# Replacements in a nanobody designed against an antibiotic biosynthesis monooxygenase

The target was an antibiotic biosynthesis monooxygenase from Pseudomonadota.

Target sequence: MLNDVAKAHTVVAILQAAEGKEEALKQALIEVIEPSRKEKQCIEYKLHQDKNNPGQFILYENWQSAEGHVEQFKKPYITALAEQLKELLAKPYQVFFATELP

Starting nanobody, numbered sequentially along the chain: EVQLVESGGGLVEAGGSLRLSCVASGLDLIRYSLAWFRQVPGQEREFVSHITPGFSLTYYADSVKGRFTISRDNAKNAMYLQMNELKPDDTAVYYCAAWPASSIFEGLPEDLIFWGQGTQVTVSS

Co-folded model of the target and the binder:
């Protein structure tokens, strides 16, 4: 049923760079955009920079299912990003898991 | 009905190891921030370790870095704390906690934080 698209699994992540790590965080996040978009379950994957806090970045993602998103975290490019993030963040990132409302 | 149940505590000699488990029911831990806290009677709960959803980034209090390792197993709906090189100062009741990943812990309304009932760890010299 095509109605499954209306129940996409939305992910919003907010990542604050540690002081002096803003450009490094930006580049690390940019590098996963295209590989993420190529995942079969990925509907969209976008990176935004907060205009009023340039060290804060926002990932906006839609996945065909929550399981599809979980499968991404098994991929080497994501485990590589996770390793980089250990030294790049000022605080634990926040993440929203959401369903679009009609 | 949400329950977090800790296990694995006990009495151990200094230098020893214990592995704590926290298993959830009524709640899918994959979407939650997870942490271990500990408490000595007469003192406030003390942060021990935190693990994020997704990337599973880990954070540790300075007093436990290098000795403790937090992990999660989403398929078993569980979180773990491997405690090595235990010291008498590690003696406490250990609690697992879960709260929504979109929220920071400080100032979070109490009804949004799920706590286990605690497991006692006693380290003898």
């Amino acid at each position: 049923m095509l109605n499954d698209v209306a129940k996409a699994h939305t992910v919003v992540a907010i990542l604050q760079a540690a002081e002096g790590k803003e450009e490094a965080l930006k580049q690390a996040l940019i590098e996963v955009i295209e590989p993420s978009r190529k995942e079969k379950q990925c509907i969209e994957y976008k990176l935004h920079q907060d205009k009023n806090n340039p060290g804060q970045f926002i990932l906006y993602e839609n996945w065909q299912s929550a399981e599809g998103h979980v499968e991404q975290f098994k991929k080497p490019y994501i485990t590589a990003l996770a390793e980089q993030l250990k030294e790049l963040l000022a605080k634990p990132y926040q993440v929203f898991f959401a369903t679009e409302l009609p | 009905e949400v329950q977090l149940v800790e296990s694995g505590g006990g009495l151990v000699e200094a230098g020893g190891s214990l592995r704590l488990s926290c298993v959830a029911s009524g709640l899918d831990l994959i979407r939650y921030s997870l942490a271990w806290f500990r408490q000595v009677p007469g003192q406030e709960r003390e942060f021990v370790s935190h693990i994020t959803p997704g990337f599973s980034l880990t954070y540790y209090a300075d007093s436990v870095k290098g000795r403790f390792t937090i992990s999660r197993d989403n398929a078993k709906n569980a979180m773990y704390l491997q405690m090595n090189e235990l010291k008498p100062d590690d003696t406490a009741v250990y609690y697992c906690a879960a709260w929504p990943a979109s929220s920071i812990f400080e100032g979070l309304p109490e009804d949004l934080i799920f706590w286990g009932q605690g497991t006692q760890v006693t380290v003898s010299s």

No binding was measured; all structures and outcomes below were computed.

Mutant 1. R31K replaced Arg31 in CDR1, which touched target Phe97. F55Y replaced Phe55 in CDR2, which lay against target Phe73, Ile78, Leu81, Ala82, Leu85 and Tyr93. The predicted outcome was a large loss of binding, and the starting design was kept. No reliable complex emerged. Burying a hydroxyl in this hydrophobic patch may have been costly, although R31K could also have contributed.

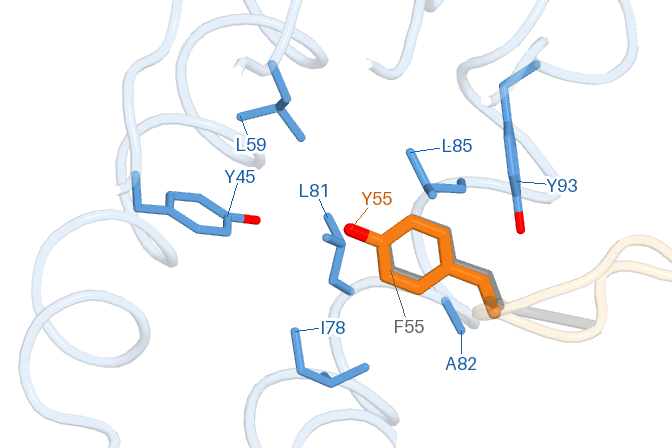
F55Y near target Ile78, Leu81, Leu85 and Tyr93, with the old side chain gray, the new one orange and target residues blue. These views use one predicted model apiece and draw its polar contacts as dashes; some don't hold up in repeat predictions, and the text doesn't count them.

Mutant 2. R31Y replaced Arg31, beside target Phe97, and P100S replaced a CDR3 proline without lasting target contact. Introducing them gave an improvement in predicted binding, and the mutant became the best design so far. Tyr31 retained Phe97, Ser100 made no persistent contact, and binder Ile104 now met target Gln94. Aromatic packing on Phe97 may have helped, as may a more adaptable CDR3.

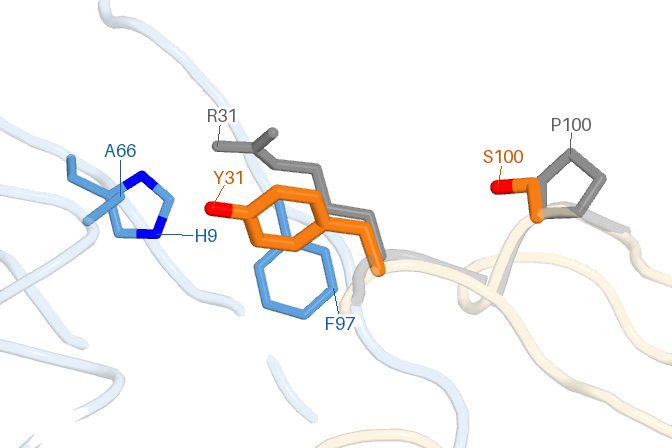
R31Y and P100S, with target His9, Ala66 and Phe97.

Mutant 3. A101P and S103H both lay in CDR3, where Ala101 touched target Val95 and shared a backbone hydrogen bond with it, and Ser103 grazed Gln94. What the pair did was boost predicted binding, and both were carried forward. Pro101 kept the bond and also reached target Phe97, while His103 remained peripheral. Proline may have stiffened the loop in a shape suited to pairing with the target strand, but its effect was not isolated.

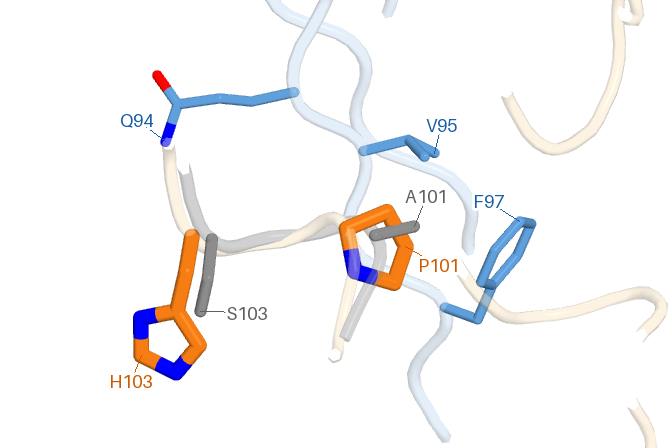
A101P and S103H, with target Gln94, Val95 and Phe97.

Mutant 4. F55L shrank the ring in the target's hydrophobic patch, and P101Y replaced the proline on target Val95 and Phe97. Introduced into the best design so far, they produced a large predicted loss in binding and were discarded. Leu55 retained only target Tyr93, although binder Ile30 gained Phe73. Binder residues 101 and 102 both lost their backbone bonds to Val95, suggesting that the bulky tyrosine had pried CDR3 from the strand.

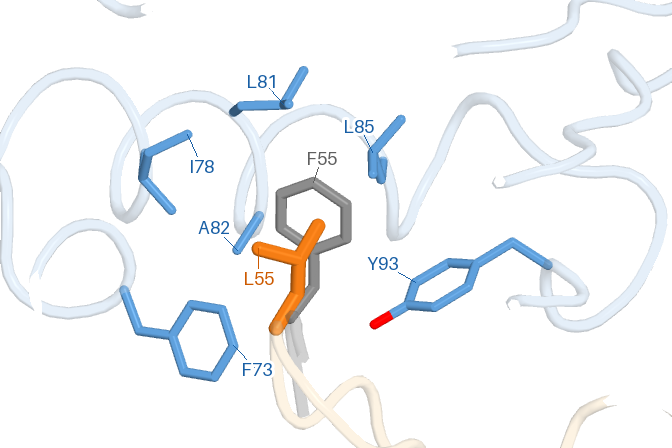
F55L, with target Phe73, Ile78, Leu81, Leu85 and Tyr93.

Mutant 5. G54Y added a side chain to CDR2 where glycine had skimmed target Phe73 and Tyr93, and F55I replaced the neighboring ring in the hydrophobic patch. The outcome was no real change in predicted binding, and neither was kept. Tyr54 formed hydrogen bonds to target Tyr45, Glu61, His69 and Gln72, whereas Ile55 gave up Phe73, Ile78 and Leu81. Gains and losses may have cancelled.

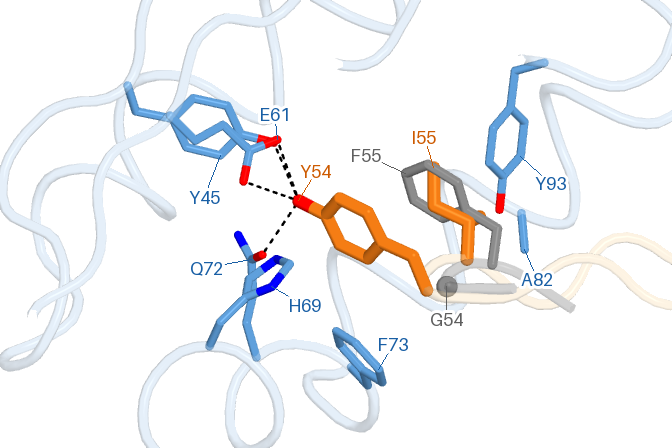
F55I and G54Y, with target Tyr45, Glu61, His69, Gln72, Phe73 and Tyr93.

Mutant 6. Y59W enlarged the CDR2 ring resting on target Pro92, and I104N made the CDR3 residue on Gln94 polar. Introducing them gave no appreciable shift in predicted binding, so the best design so far stood. Trp59 kept Pro92 and added target Lys91, while Asn104 stayed on Gln94. Either aromatic ring apparently offered the target proline a suitable flat face.

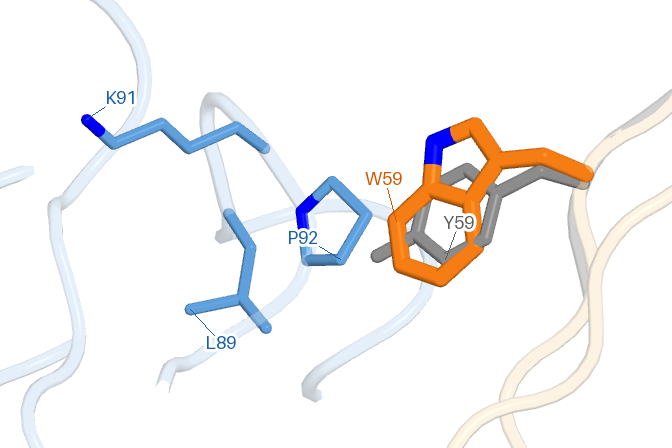
Y59W, with target Leu89, Lys91 and Pro92.

Mutant 7. G54M replaced the glycine near target Phe73 and Tyr93. S102M replaced a CDR3 serine that touched target Phe96 and made backbone hydrogen bonds with Gln94 and Val95. The pair left predicted binding essentially as it was and was not adopted. Met102 preserved these interactions, consistent with their main-chain character. Met54 reached target His69, Val70, Phe73 and Phe97, but binder Pro53 lost Phe97, so packing may merely have been redistributed.

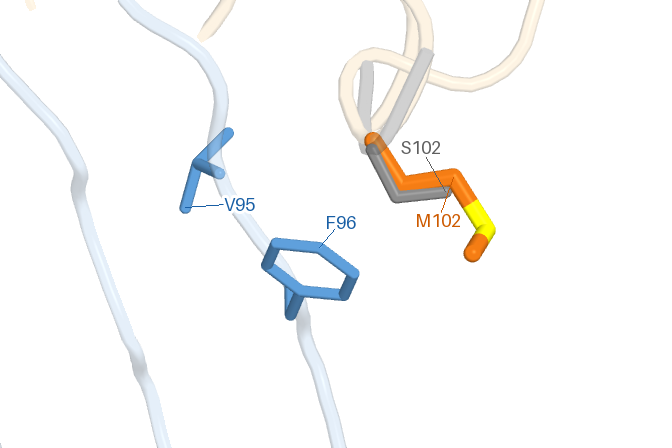
S102M, with target Val95 and Phe96.

Mutant 8. T52M replaced a CDR2 threonine hydrogen-bonded to target Tyr93, and I104D placed a charge where isoleucine had touched Gln94. In the best design so far, they produced a loss in predicted binding and were dropped. Asp104 formed a salt bridge with target Lys91, but Met52 lacked the hydrogen bond, and binder Phe55 shifted off Phe73 and Ala82. The salt bridge probably could not compensate for a displaced CDR2.

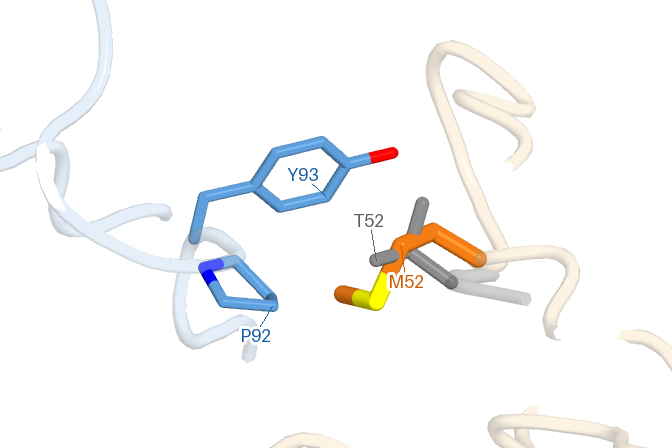
T52M, with target Pro92 and Tyr93.

Mutant 9. P53L replaced a CDR2 proline that touched target Phe97 and made a backbone hydrogen bond to Tyr93. L57W enlarged a CDR2 leucine lying on Ala82, Leu85 and Tyr93. The predicted outcome was a large loss of binding, and neither was retained. Leu53 gained target Val95, and Trp57 extended to Lys86 and Leu89. However, binder residues 52, 53 and 57 all left Tyr93, and His50 left Pro92, suggesting that added bulk had unseated the loop.

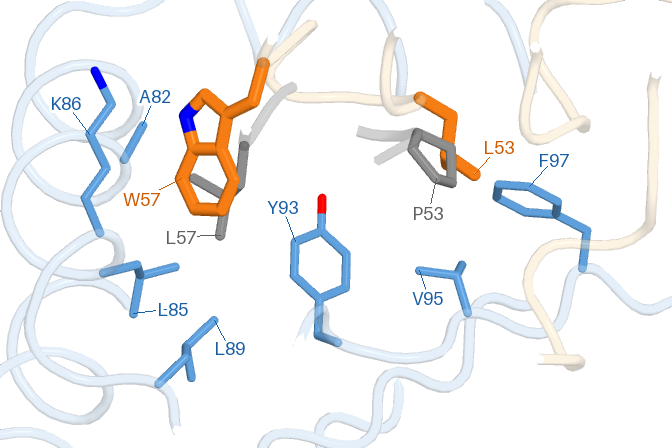
L57W and P53L, with target Leu85, Lys86, Leu89, Tyr93, Val95 and Phe97.

Mutant 10. Y59N removed the ring on target Pro92, and S102N replaced the serine paired with Gln94 and Val95. Introducing them brought a steep decline in predicted binding, and both were set aside. Asn102 maintained the backbone bonds, whereas Asn59 hardly reached Pro92. The missing aromatic face was therefore the likelier cause.

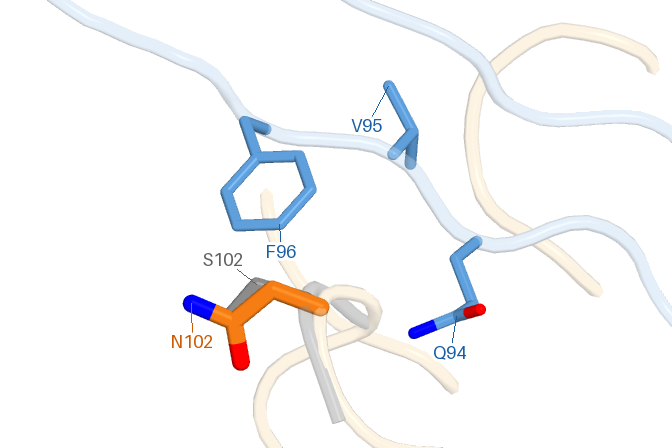
S102N, with target Gln94, Val95 and Phe96.

Mutant 11. P101H replaced the proline on target Val95 and Phe97, and I104L altered the branching of the residue on Gln94. Their effect was to reduce predicted binding sharply, and they were discarded. Leu104 added target Lys91, and His101 still hydrogen-bonded to the Val95 backbone, but the main-chain pairing of binder residues 101 and 102 with Val95 disappeared. As with Tyr101, a large ring seemed incompatible with that pairing.

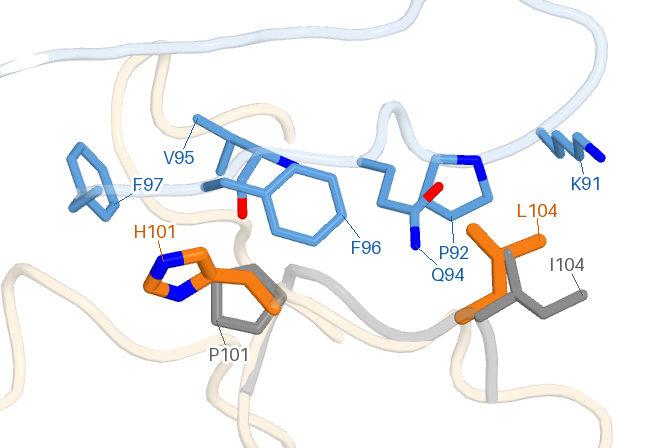
P101H and I104L, with target Lys91, Gln94, Val95 and Phe97.

Mutant 12. P53M replaced the proline contacting target Tyr93 and Phe97, and F55L shrank the ring in the hydrophobic patch. Introduced into the best design so far, they produced a gain in predicted binding and were carried forward. Met53 covered target Phe73, Val95 and Phe97, Leu55 touched Leu81, Ala82 and Tyr93, and both kept backbone bonds to Tyr93. In CDR1, Ile30 gained target Phe73, and Tyr31 gained Ala66 and Val70. Flexible methionine may have filled space freed by the smaller leucine. The tolerance of F55L here also pointed toward P101Y as the liability in mutant 4.

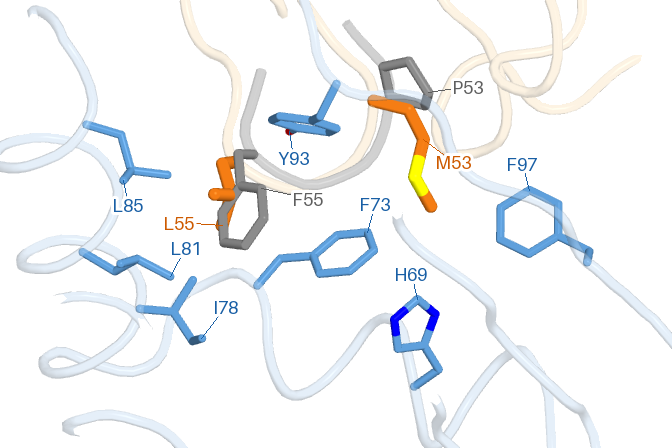
F55L and P53M, with target Phe73, Leu81, Tyr93 and Phe97.

Mutant 13. S56L enlarged a CDR2 serine that grazed target Tyr93, and Y59P removed the ring on Pro92. The predicted outcome was a large loss of binding, leaving mutant 12 the best design so far. The complex could not be modelled reliably, so contacts offered no explanation. Proline may have distorted the binder's backbone as well as removing the aromatic face.

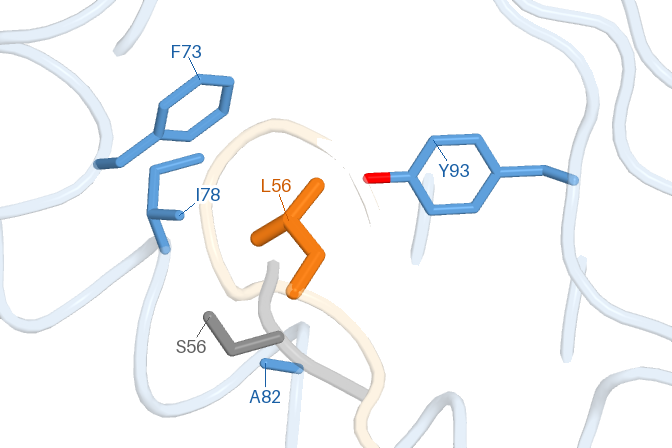
S56L, with target Phe73, Ile78, Ala82 and Tyr93.

Mutant 14. L55Y and L57W enlarged the leucines that together covered target Leu81, Ala82, Leu85 and Tyr93. Introducing them gave a severe decline in predicted binding, and neither was kept. No dependable binding arrangement was obtained. Each of these side chains had appeared in an earlier large loss, and crowding against the target helix was plausible, but neither was tested alone.

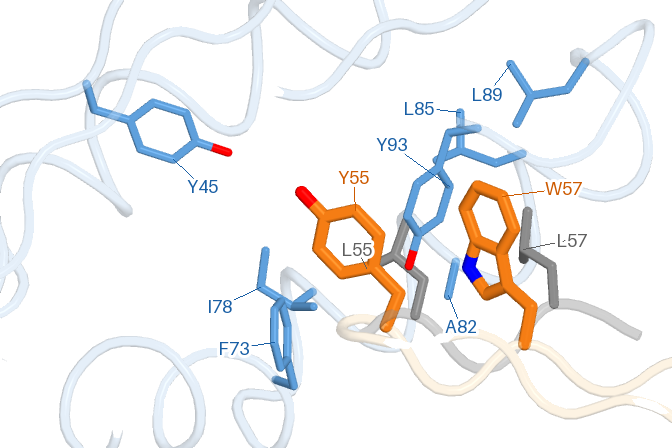
L55Y and L57W, with target Ile78, Ala82, Leu85 and Tyr93.

Mutant 15. Y31T shortened the residue spanning target Ala66, Val70 and Phe97, and H103S restored the original serine at the edge of Gln94. What they did was reduce predicted binding, so they were dropped. Thr31 reached only Phe97, while Ser103 remained as peripheral as histidine. Lost packing on the target helix was the more probable cause.

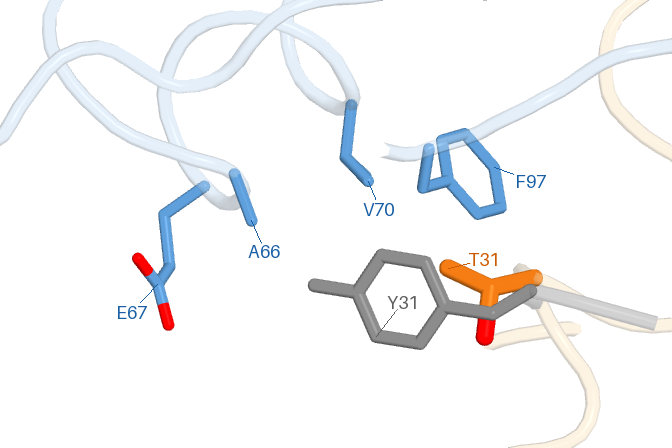
Y31T, with target Ala66, Glu67, Val70 and Phe97.

Mutant 16. L55I changed the branching of the leucine on target Leu81, Ala82 and Tyr93, and Y59E put a carboxylate in place of the ring on Pro92. In the best design so far, they produced a large predicted loss in binding and were not adopted. Ile55 exchanged target Leu81 for Ile78 and Leu85. Glu59 still touched Pro92, but a charged chain was probably a poor substitute for an aromatic face.

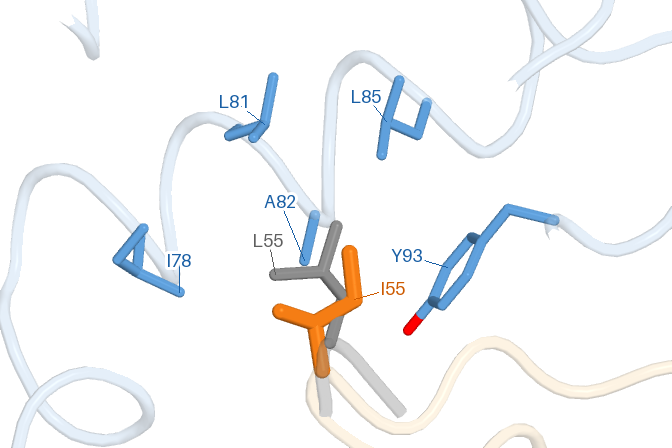
L55I, with target Ile78, Leu81, Ala82, Leu85 and Tyr93.

Mutant 17. L55I, in the hydrophobic patch, was combined with Y59L, an aliphatic replacement for the ring on target Pro92. The predicted outcome was a large loss of binding, and both were discarded. Ile55 touched target Ile78, Ala82 and Tyr93, while Leu59 had no lasting contact. Hydrophobicity alone appeared insufficient at binder position 59, although a cost from Ile55 could not be excluded.

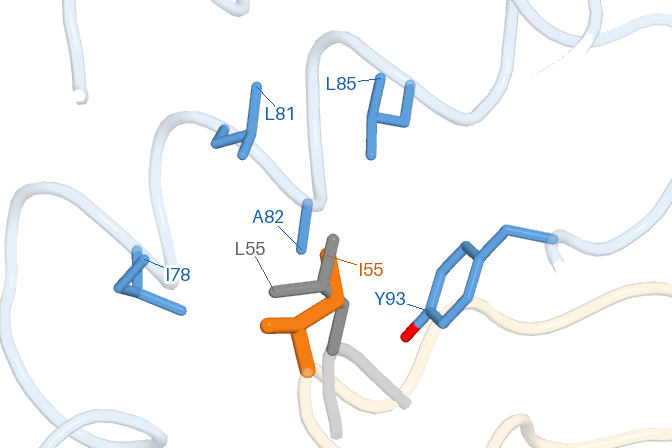
L55I, with target Ile78, Ala82 and Tyr93.

Mutant 12 was the best design overall, carrying R31Y, P53M, F55L, P100S, A101P and S103H. Its interface was modelled with confidence, and its predicted binding was far better than that of the starting nanobody.

Final sequence: EVQLVESGGGLVEAGGSLRLSCVASGLDLIYYSLAWFRQVPGQEREFVSHITMGLSLTYYADSVKGRFTISRDNAKNAMYLQMNELKPDDTAVYYCAAWSPSHIFEGLPEDLIFWGQGTQVTVSS

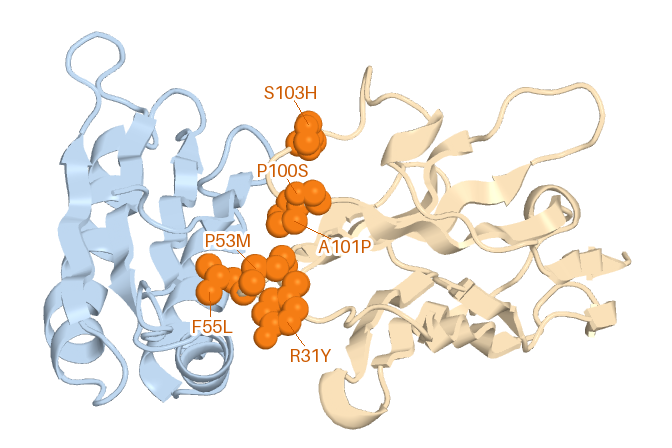
The final complex, with the target pale blue, the binder pale orange and side chains that differ from the start as orange spheres.

The predictions favored a binder that hydrogen-bonded along the target from Tyr93 to Val95 and covered the adjacent hydrophobic surface. In CDR3, this meant compact Pro101 and intact backbone pairing at 102, where the side chain appeared to matter less. In CDR2, it meant Thr52 bonded to target Tyr93, flexible Met53 over Phe73, Val95 and Phe97, leucines at 55 and 57 against the helix, and an aromatic ring at 59 on Pro92. In CDR1, Ile30 and Tyr31 extended the packing across target Ala66, Val70, Phe73 and Phe97.

The predictions disfavored mutants with large rings at binder position 101, tyrosine at 55, tryptophan at 57, methionine at 52 or a nonaromatic residue at 59. Extra contacts from positions 54 and 104 came with no net gain. Because replacements were always made in pairs, these preferences for individual positions remained inferences.